An arginine projects from a loop of the YueH-like protein from Paenibacillaceae, the target here, and both chains of an antibody Fv gather around it. The rest of the site includes an aspartate-rich helical stretch and a patch of aromatic and aliphatic side chains.

Target sequence: MNVTIIHAEMTQDPEKGYKGSVQFEVEGHKQPYEIILQLTSIRGTTWDYSLHFAKESGSEEQINAVEKAIEEDDDLFDDLIDAAAATLPEDEEA

Starting antibody: VH: EVQLVESGGGLVQPGGSLRLSCAASEFTYSSLYMSWVRQAPGKGLEWVSVILLGGTTYYADSVKGRFTISRDNSKNTLYLQMNSLRAEDTGVYYCARVQSQGRQYWGQGTLVTVSS VL: DIQMTQSPSSLSASVGDRVTITCQASQDVDDILNWYQQKPGKAPKLLIFDVDKLRTGVPSRFSASGSGTDFTFTISSLQPEDIATYYCHQLSSTSDTFGQGTRLEIK

Every structure and binding outcome described here is a computational prediction, not a measurement. Numbering runs sequentially along each chain, without an antibody scheme. Antibody residues are marked heavy or light, and all others belong to the target. Each trial modifies the current lead, initially the starting antibody, and is compared with it.

Problem 1. Heavy Gly54, in CDR-H2, makes a backbone hydrogen bond to Tyr18 on a target strand. What does heavy p.Gly54Ser do?

Solution. Computed binding stays about level, and the replacement is not kept. Serine preserves the bond and reaches Gln12, a contact that apparently adds little.

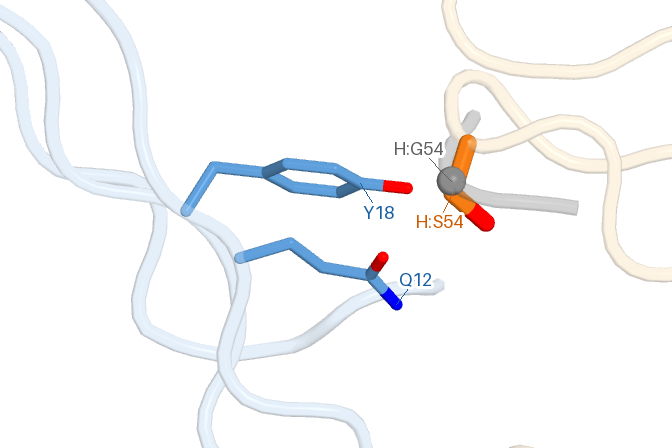
Heavy p.Gly54Ser is shown with the old residue in gray, the new side chain in orange, and target Gln12 and Tyr18 in blue. These views use one predicted model apiece and draw its polar contacts as dashes; the text counts only contacts that most of the models share.

Problem 2. Heavy Thr56, also in CDR-H2, has no lasting contact with the target. How does heavy p.Thr56Phe fare?

Solution. It is predicted to be tolerated, without displacing the current lead. The ring meets Pro14, while heavy Ser30 loses its backbone bond to Asp82, so gains and losses may cancel.

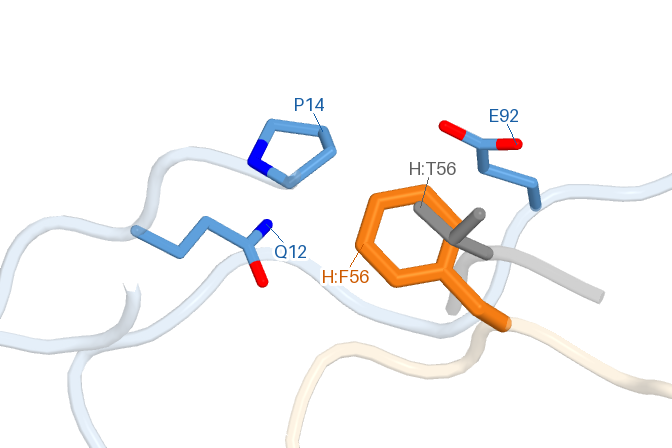
Heavy p.Thr56Phe is shown with target Gln12, Pro14 and Glu92.

Problem 3. Heavy Gly54 bonds to Tyr18, while light Asp50 in CDR-L2 only grazes Gly44, Thr45 and Thr46. What follows from heavy p.Gly54Ser/light p.Asp50Glu?

Solution. Computed binding goes up, and both replacements enter the current lead. The serine adds a hydrogen bond to Gln12. The glutamate lies against Gly44 and hydrogen-bonds to Thr45, its backbone and Thr46. Since the serine alone made little difference, glutamate's longer reach is the likelier cause, though the two may cooperate.

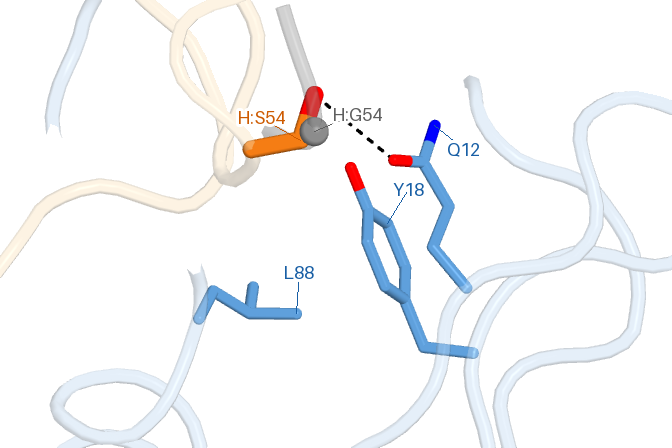
Heavy p.Gly54Ser appears with target Gln12, Tyr18 and Leu88.

Problem 4. In CDR-H2, heavy Leu53 rests against Tyr18, Trp47 and Ala85, whereas heavy Thr57 has no regular partner. What is the effect of heavy p.Leu53Gly/p.Thr57Ile?

Solution. Computed binding goes down sharply, and the pair is dropped. Glycine merely skims Gln12 and Tyr18, and isoleucine finds no partner either. Uncovering the hydrophobic patch is a plausible cause, although the replacements are not tested separately.

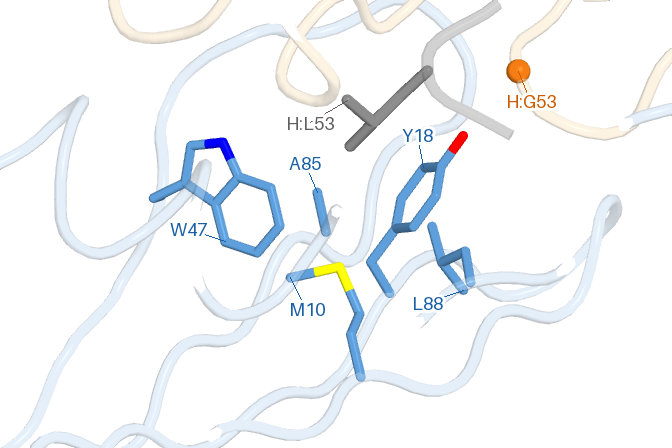
Heavy p.Leu53Gly is drawn with target Tyr18, Trp47, Ala85 and Leu88.

Problem 5. Heavy Tyr33 in CDR-H1 touches the loop arginine, Arg43, and light Ile32 in CDR-L1 touches Ser41 and Arg43. What happens with heavy p.Tyr33Glu/light p.Ile32Val?

Solution. Computed binding hardly moves, so the current lead stands. Glutamate forms a salt bridge with Arg43, while valine keeps Arg43 but gives up Ser41. Lost packing, including that of heavy Leu52 against Ile42, may offset the new charge pair.

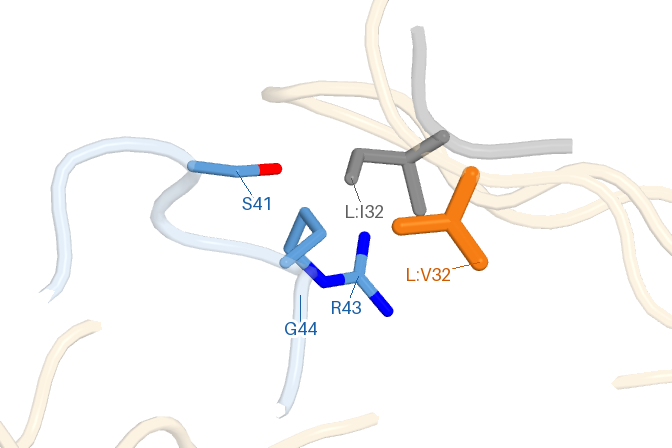
Light p.Ile32Val is shown with target Ser41, Arg43 and Gly44.

Problem 6. In CDR-H3, heavy Val98 brushes Thr45, and heavy Arg103 forms salt bridges with Asp74 and Asp78. How does heavy p.Val98Ser/p.Arg103Trp compare?

Solution. The pair is predicted to be severely damaging and is discarded. Both new residues contact Thr45, but the salt bridges vanish and the antibody sits differently. Removing a positive charge from beside the acidic helix probably contributes, though the serine may share responsibility.

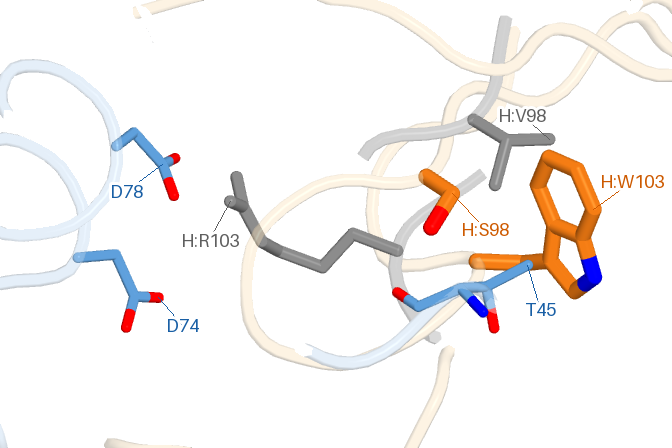
Heavy p.Val98Ser/p.Arg103Trp appears with target Thr45, Asp74 and Asp78.

Problem 7. Heavy Tyr29 in CDR-H1 hydrogen-bonds to Asp75 and lies along Asp78, Asp79 and Asp82; heavy Val98 brushes Thr45. What does heavy p.Tyr29Ala/p.Val98Ile do?

Solution. Computed binding goes down, and neither replacement is kept. Alanine scarcely reaches the helix, isoleucine still only brushes Thr45, and heavy Arg103 loses its bridge to Asp74. This trial cannot separate the effect of alanine from that of extra bulk in CDR-H3.

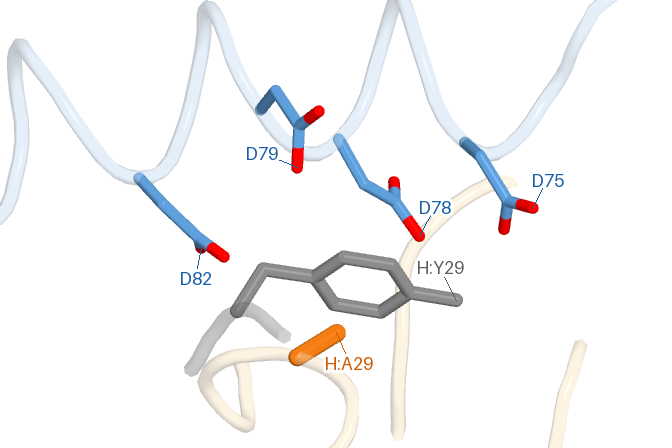
Heavy p.Tyr29Ala is drawn with target Asp75, Asp78, Asp79 and Asp82.

Problem 8. Heavy Leu53 covers Tyr18, Trp47 and Ala85, and the framework residue light Phe49 grazes Thr45 and Thr46. What comes of heavy p.Leu53Ala/light p.Phe49Ile?

Solution. Computed binding goes down steeply, leaving the current lead in place. Alanine retains only Tyr18, heavy Ser54 loses its backbone bond to that residue, and isoleucine remains peripheral. Together with trial 4, this suggests that the patch needs a sizeable nonpolar side chain, though neither trial isolates it.

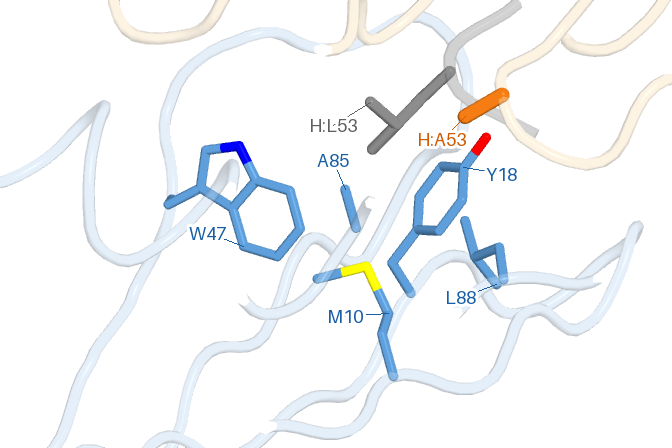
Heavy p.Leu53Ala is shown with target Tyr18, Trp47, Ala85 and Leu88.

Problem 9. Heavy Gln101 in CDR-H3 touches Thr46 and shares a backbone-to-backbone hydrogen bond with Thr45. What is expected of heavy p.Gln101Arg?

Solution. It is predicted to be advantageous and joins the current lead. Arginine keeps the backbone bond, forms a salt bridge with Asp74, hydrogen-bonds to the backbones of Ile70 and Glu71, and lies against Glu71 and Phe77. Its length and positive tip seem well matched to this acidic region.

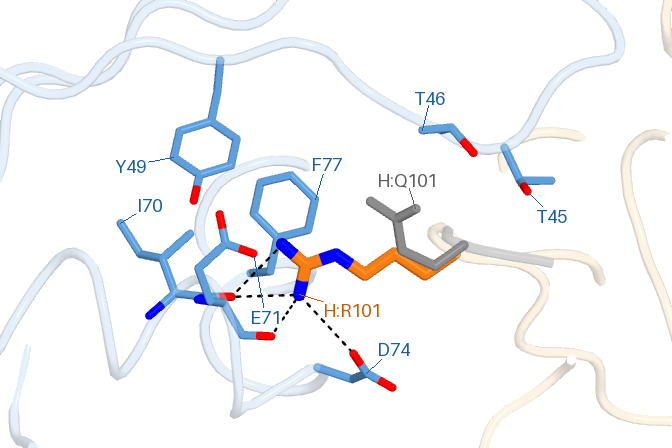
Heavy p.Gln101Arg appears with target Thr45, Ile70, Glu71, Asp74 and Phe77.

Problem 10. Light Ser95 in CDR-L3 makes only glancing contact with Arg43. How does light p.Ser95Thr fare?

Solution. Computed binding is essentially unchanged, and the replacement is set aside. Threonine is just as marginal to Arg43, so its extra methyl group appears to have little to engage.

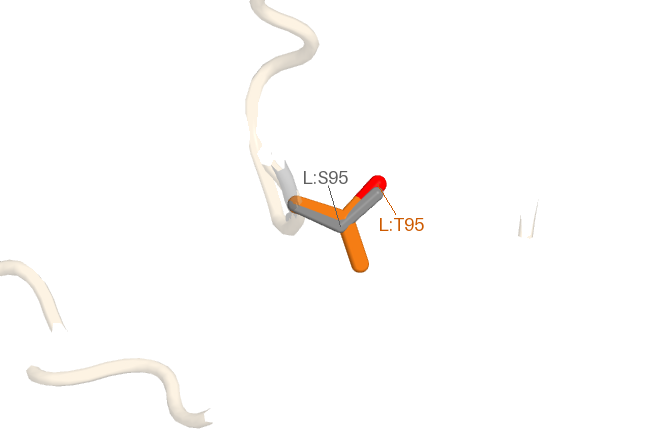
Light p.Ser95Thr is shown with no target residue near enough to draw.

Problem 11. Light Ile32 leans on Arg43, which light Ser95 just brushes. What does light p.Ile32Val/p.Ser95Thr do?

Solution. The pair is predicted to be tolerated but is not adopted. Both contacts persist as before, suggesting that the shorter valine suffices to flank the arginine.

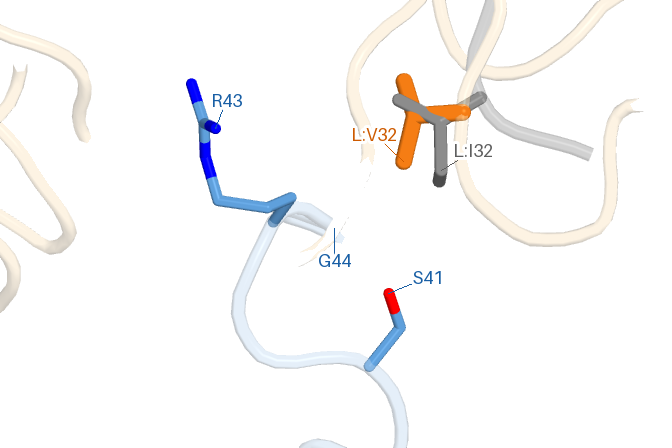
Light p.Ile32Val is drawn with target Ser41, Arg43 and Gly44.

Problem 12. Heavy Arg101 engages Thr45, Ile70, Glu71, Asp74 and Phe77, while light Ser92 in CDR-L3 bonds to Arg43 through its backbone. What follows from heavy p.Arg101Gln/light p.Ser92Val?

Solution. This combination is predicted to be damaging and is dropped. Valine preserves the backbone bond, but glutamine surrenders the helix contacts, and heavy Arg103 loses its bridge to Asp75. Undoing trial 9 probably accounts for the decline.

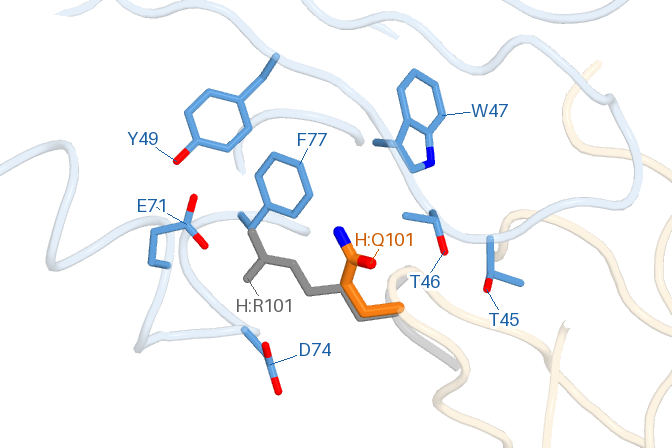
Heavy p.Arg101Gln is shown with target Thr45, Thr46, Glu71, Asp74 and Phe77.

Problem 13. In CDR-H3, heavy Ser100 touches Phe77 and hydrogen-bonds to Asp78, and the backbone of heavy Gly102 bonds to Thr45. What happens with heavy p.Ser100Met/p.Gly102Ser?

Solution. Computed binding goes down a long way, and the current lead stays. Methionine meets Asp78, Ile81 and Asp82, and the new serine bonds to Asp74 and Asp78, but the antibody moves and heavy Leu32 leaves Trp47. The loop may lack room for one or both larger residues.

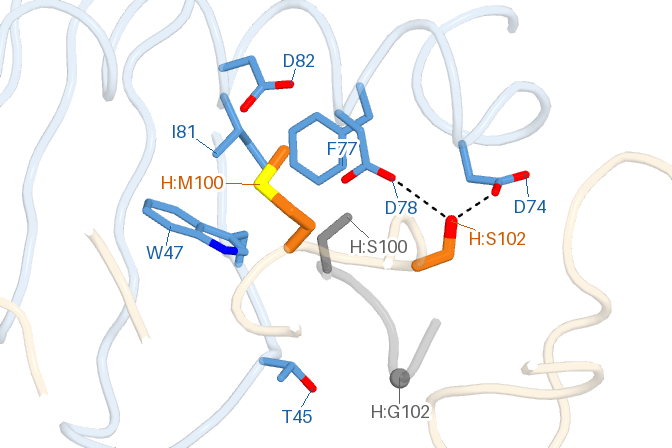
Heavy p.Ser100Met/p.Gly102Ser appears with target Thr45, Asp74, Phe77, Asp78 and Ile81.

Problem 14. Heavy Tyr33 rests against Arg43, and light Ser95 scarcely reaches it. What is the effect of heavy p.Tyr33Glu/light p.Ser95Thr?

Solution. Computed binding goes up, and both replacements are carried forward. Glutamate adds a salt bridge to Arg43, which heavy Leu52 now also touches, while threonine stays peripheral. Since threonine alone was neutral, the bridge is the likely source. Yet the same glutamate brought no gain in trial 5, so its value seems to depend on the surrounding residues.

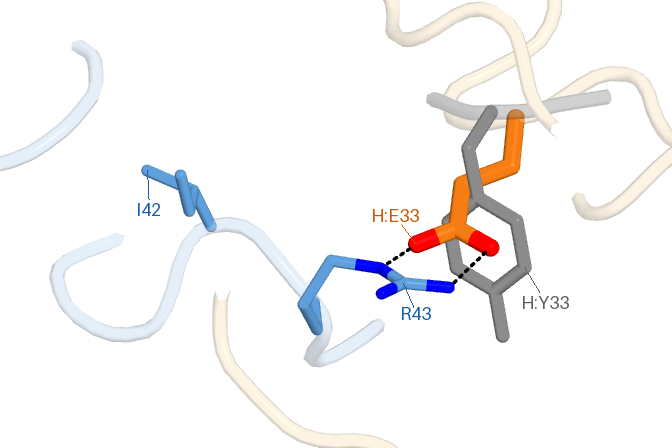
Heavy p.Tyr33Glu is drawn with target Ile42 and Arg43.

Problem 15. Heavy Ser54 lies against Tyr18 and makes a backbone hydrogen bond to it. How does heavy p.Ser54Asp compare?

Solution. It is predicted to be strongly damaging and is rejected. The bond disappears, the antibody settles in a different position, and heavy Tyr29 loses Asp75 and Asp78. Glycine and serine both fit here, so the trouble may be a carboxylate beside a hydrophobic patch on an already acidic target.

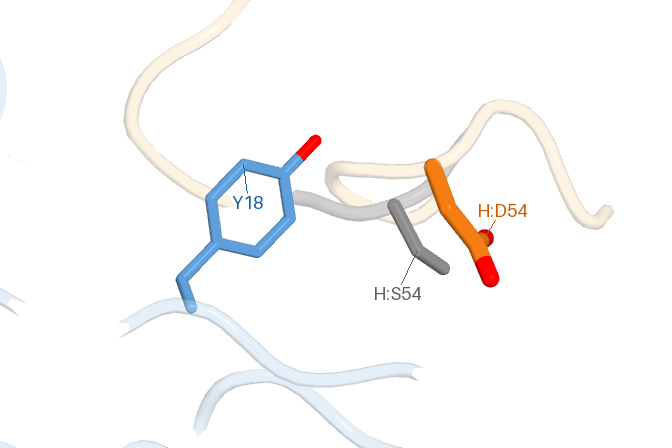
Heavy p.Ser54Asp is shown with target Tyr18, the old antibody superimposed on the new pose.

Problem 16. Heavy Arg103 touches Asp74 and forms salt bridges with Asp75 and Asp78; light Phe49 skims Thr45 and Thr46. What comes of heavy p.Arg103Glu/light p.Phe49Trp?

Solution. Computed binding goes down, so neither is retained. Glutamate sits close to the like charges of Asp74 and Asp78, tryptophan stays at the margin, and light Glu50 loses a bond to Thr45. Repulsion in place of attraction is the probable cause, though tryptophan's share is unknown.

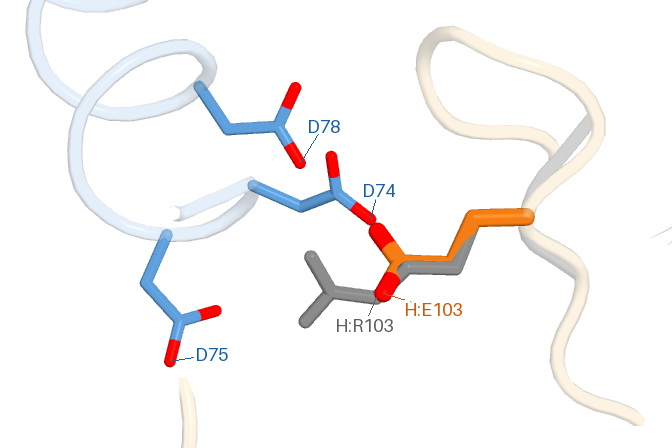
Heavy p.Arg103Glu appears with target Asp74, Asp75 and Asp78.

Problem 17. Heavy Ser100 contacts Phe77 and hydrogen-bonds to Asp78. What does heavy p.Ser100Gly do?

Solution. The replacement is predicted to be highly damaging and is not kept. Glycine makes only faint contacts, and heavy Gln99 also loses its bond to Asp78. Serine probably both anchors the loop through its hydroxyl and limits its flexibility.

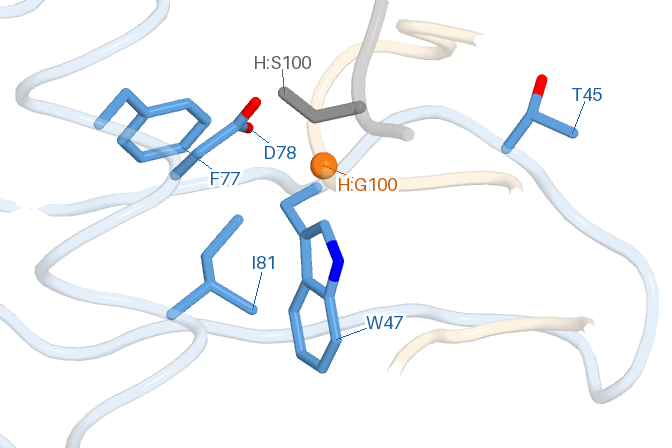
Heavy p.Ser100Gly is drawn with target Thr45, Trp47, Phe77, Asp78 and Ile81.

Problem 18. Heavy Tyr29 hydrogen-bonds to Asp75 and lies along Asp78 and Asp82. How does heavy p.Tyr29Ser fare?

Solution. Computed binding holds about steady, and the current lead remains. Serine touches only Asp82, while heavy Leu53 regains Trp47. The ring thus appears dispensable in this background, which cautions against blaming trial 7 on its removal alone.

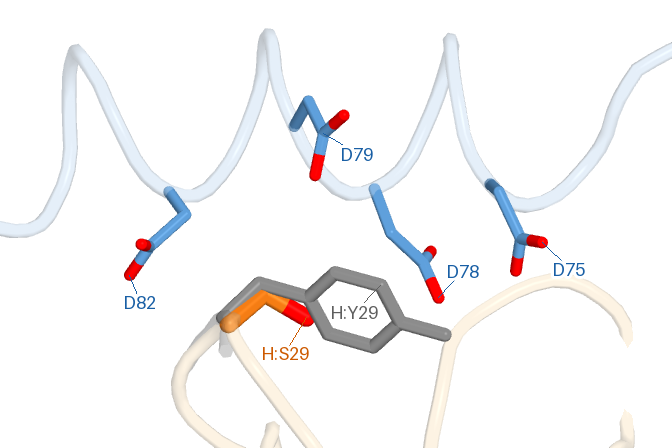
Heavy p.Tyr29Ser is shown with target Asp75, Asp78, Asp79 and Asp82.

The best design overall comes from trial 14 and carries heavy p.Tyr33Glu/p.Gly54Ser/p.Gln101Arg with light p.Asp50Glu/p.Ser95Thr. Its computed binding is far above that of the starting antibody, and its interface is predicted with confidence.

Final antibody: VH: EVQLVESGGGLVQPGGSLRLSCAASEFTYSSLEMSWVRQAPGKGLEWVSVILLSGTTYYADSVKGRFTISRDNSKNTLYLQMNSLRAEDTGVYYCARVQSRGRQYWGQGTLVTVSS VL: DIQMTQSPSSLSASVGDRVTITCQASQDVDDILNWYQQKPGKAPKLLIFEVDKLRTGVPSRFSASGSGTDFTFTISSLQPEDIATYYCHQLSSTTDTFGQGTRLEIK

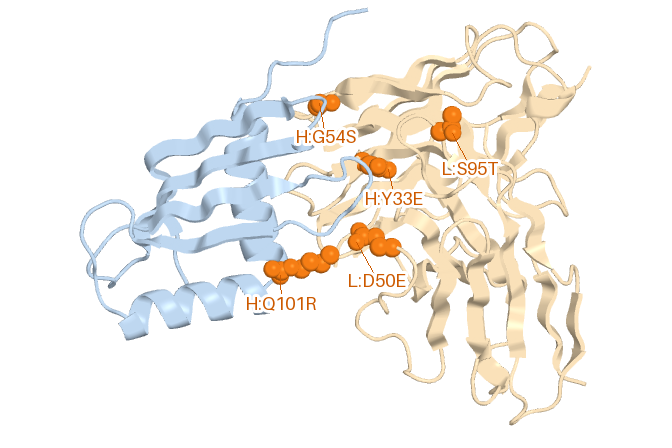
The whole final complex shows the target in pale blue and the antibody in pale orange, with side chains that differ from the start as orange spheres.

The predictions favor a binder that matches charge region by region. The acidic helical stretch suits arginines at heavy 101 and 103, facing Asp74, Asp75 and Asp78. Beside them, a small hydrogen-bonding serine at heavy 100 holds Asp78, and glycine is the safer choice at heavy 102. The target loop instead suits acidic partners: heavy Glu33 and light Asp96 pair with Arg43, which heavy Leu52, light Ile32 and light Leu91 flank, while light Glu50 reaches Thr45 and Thr46. The patch around Tyr18 and Ala85 appears to want a leucine-sized nonpolar residue at heavy 53, next to a small, uncharged one at heavy 54.

The same predictions argue against aspartate at heavy 54 and glycine at heavy 100. On the less direct evidence of paired replacements, they also discourage shrinking heavy 53, removing the positive charge at heavy 103, and enlarging heavy 100 and 102 together. There is more latitude at heavy 29 and 56 and at light 32 and 95, where some replacements leave computed binding much as it was.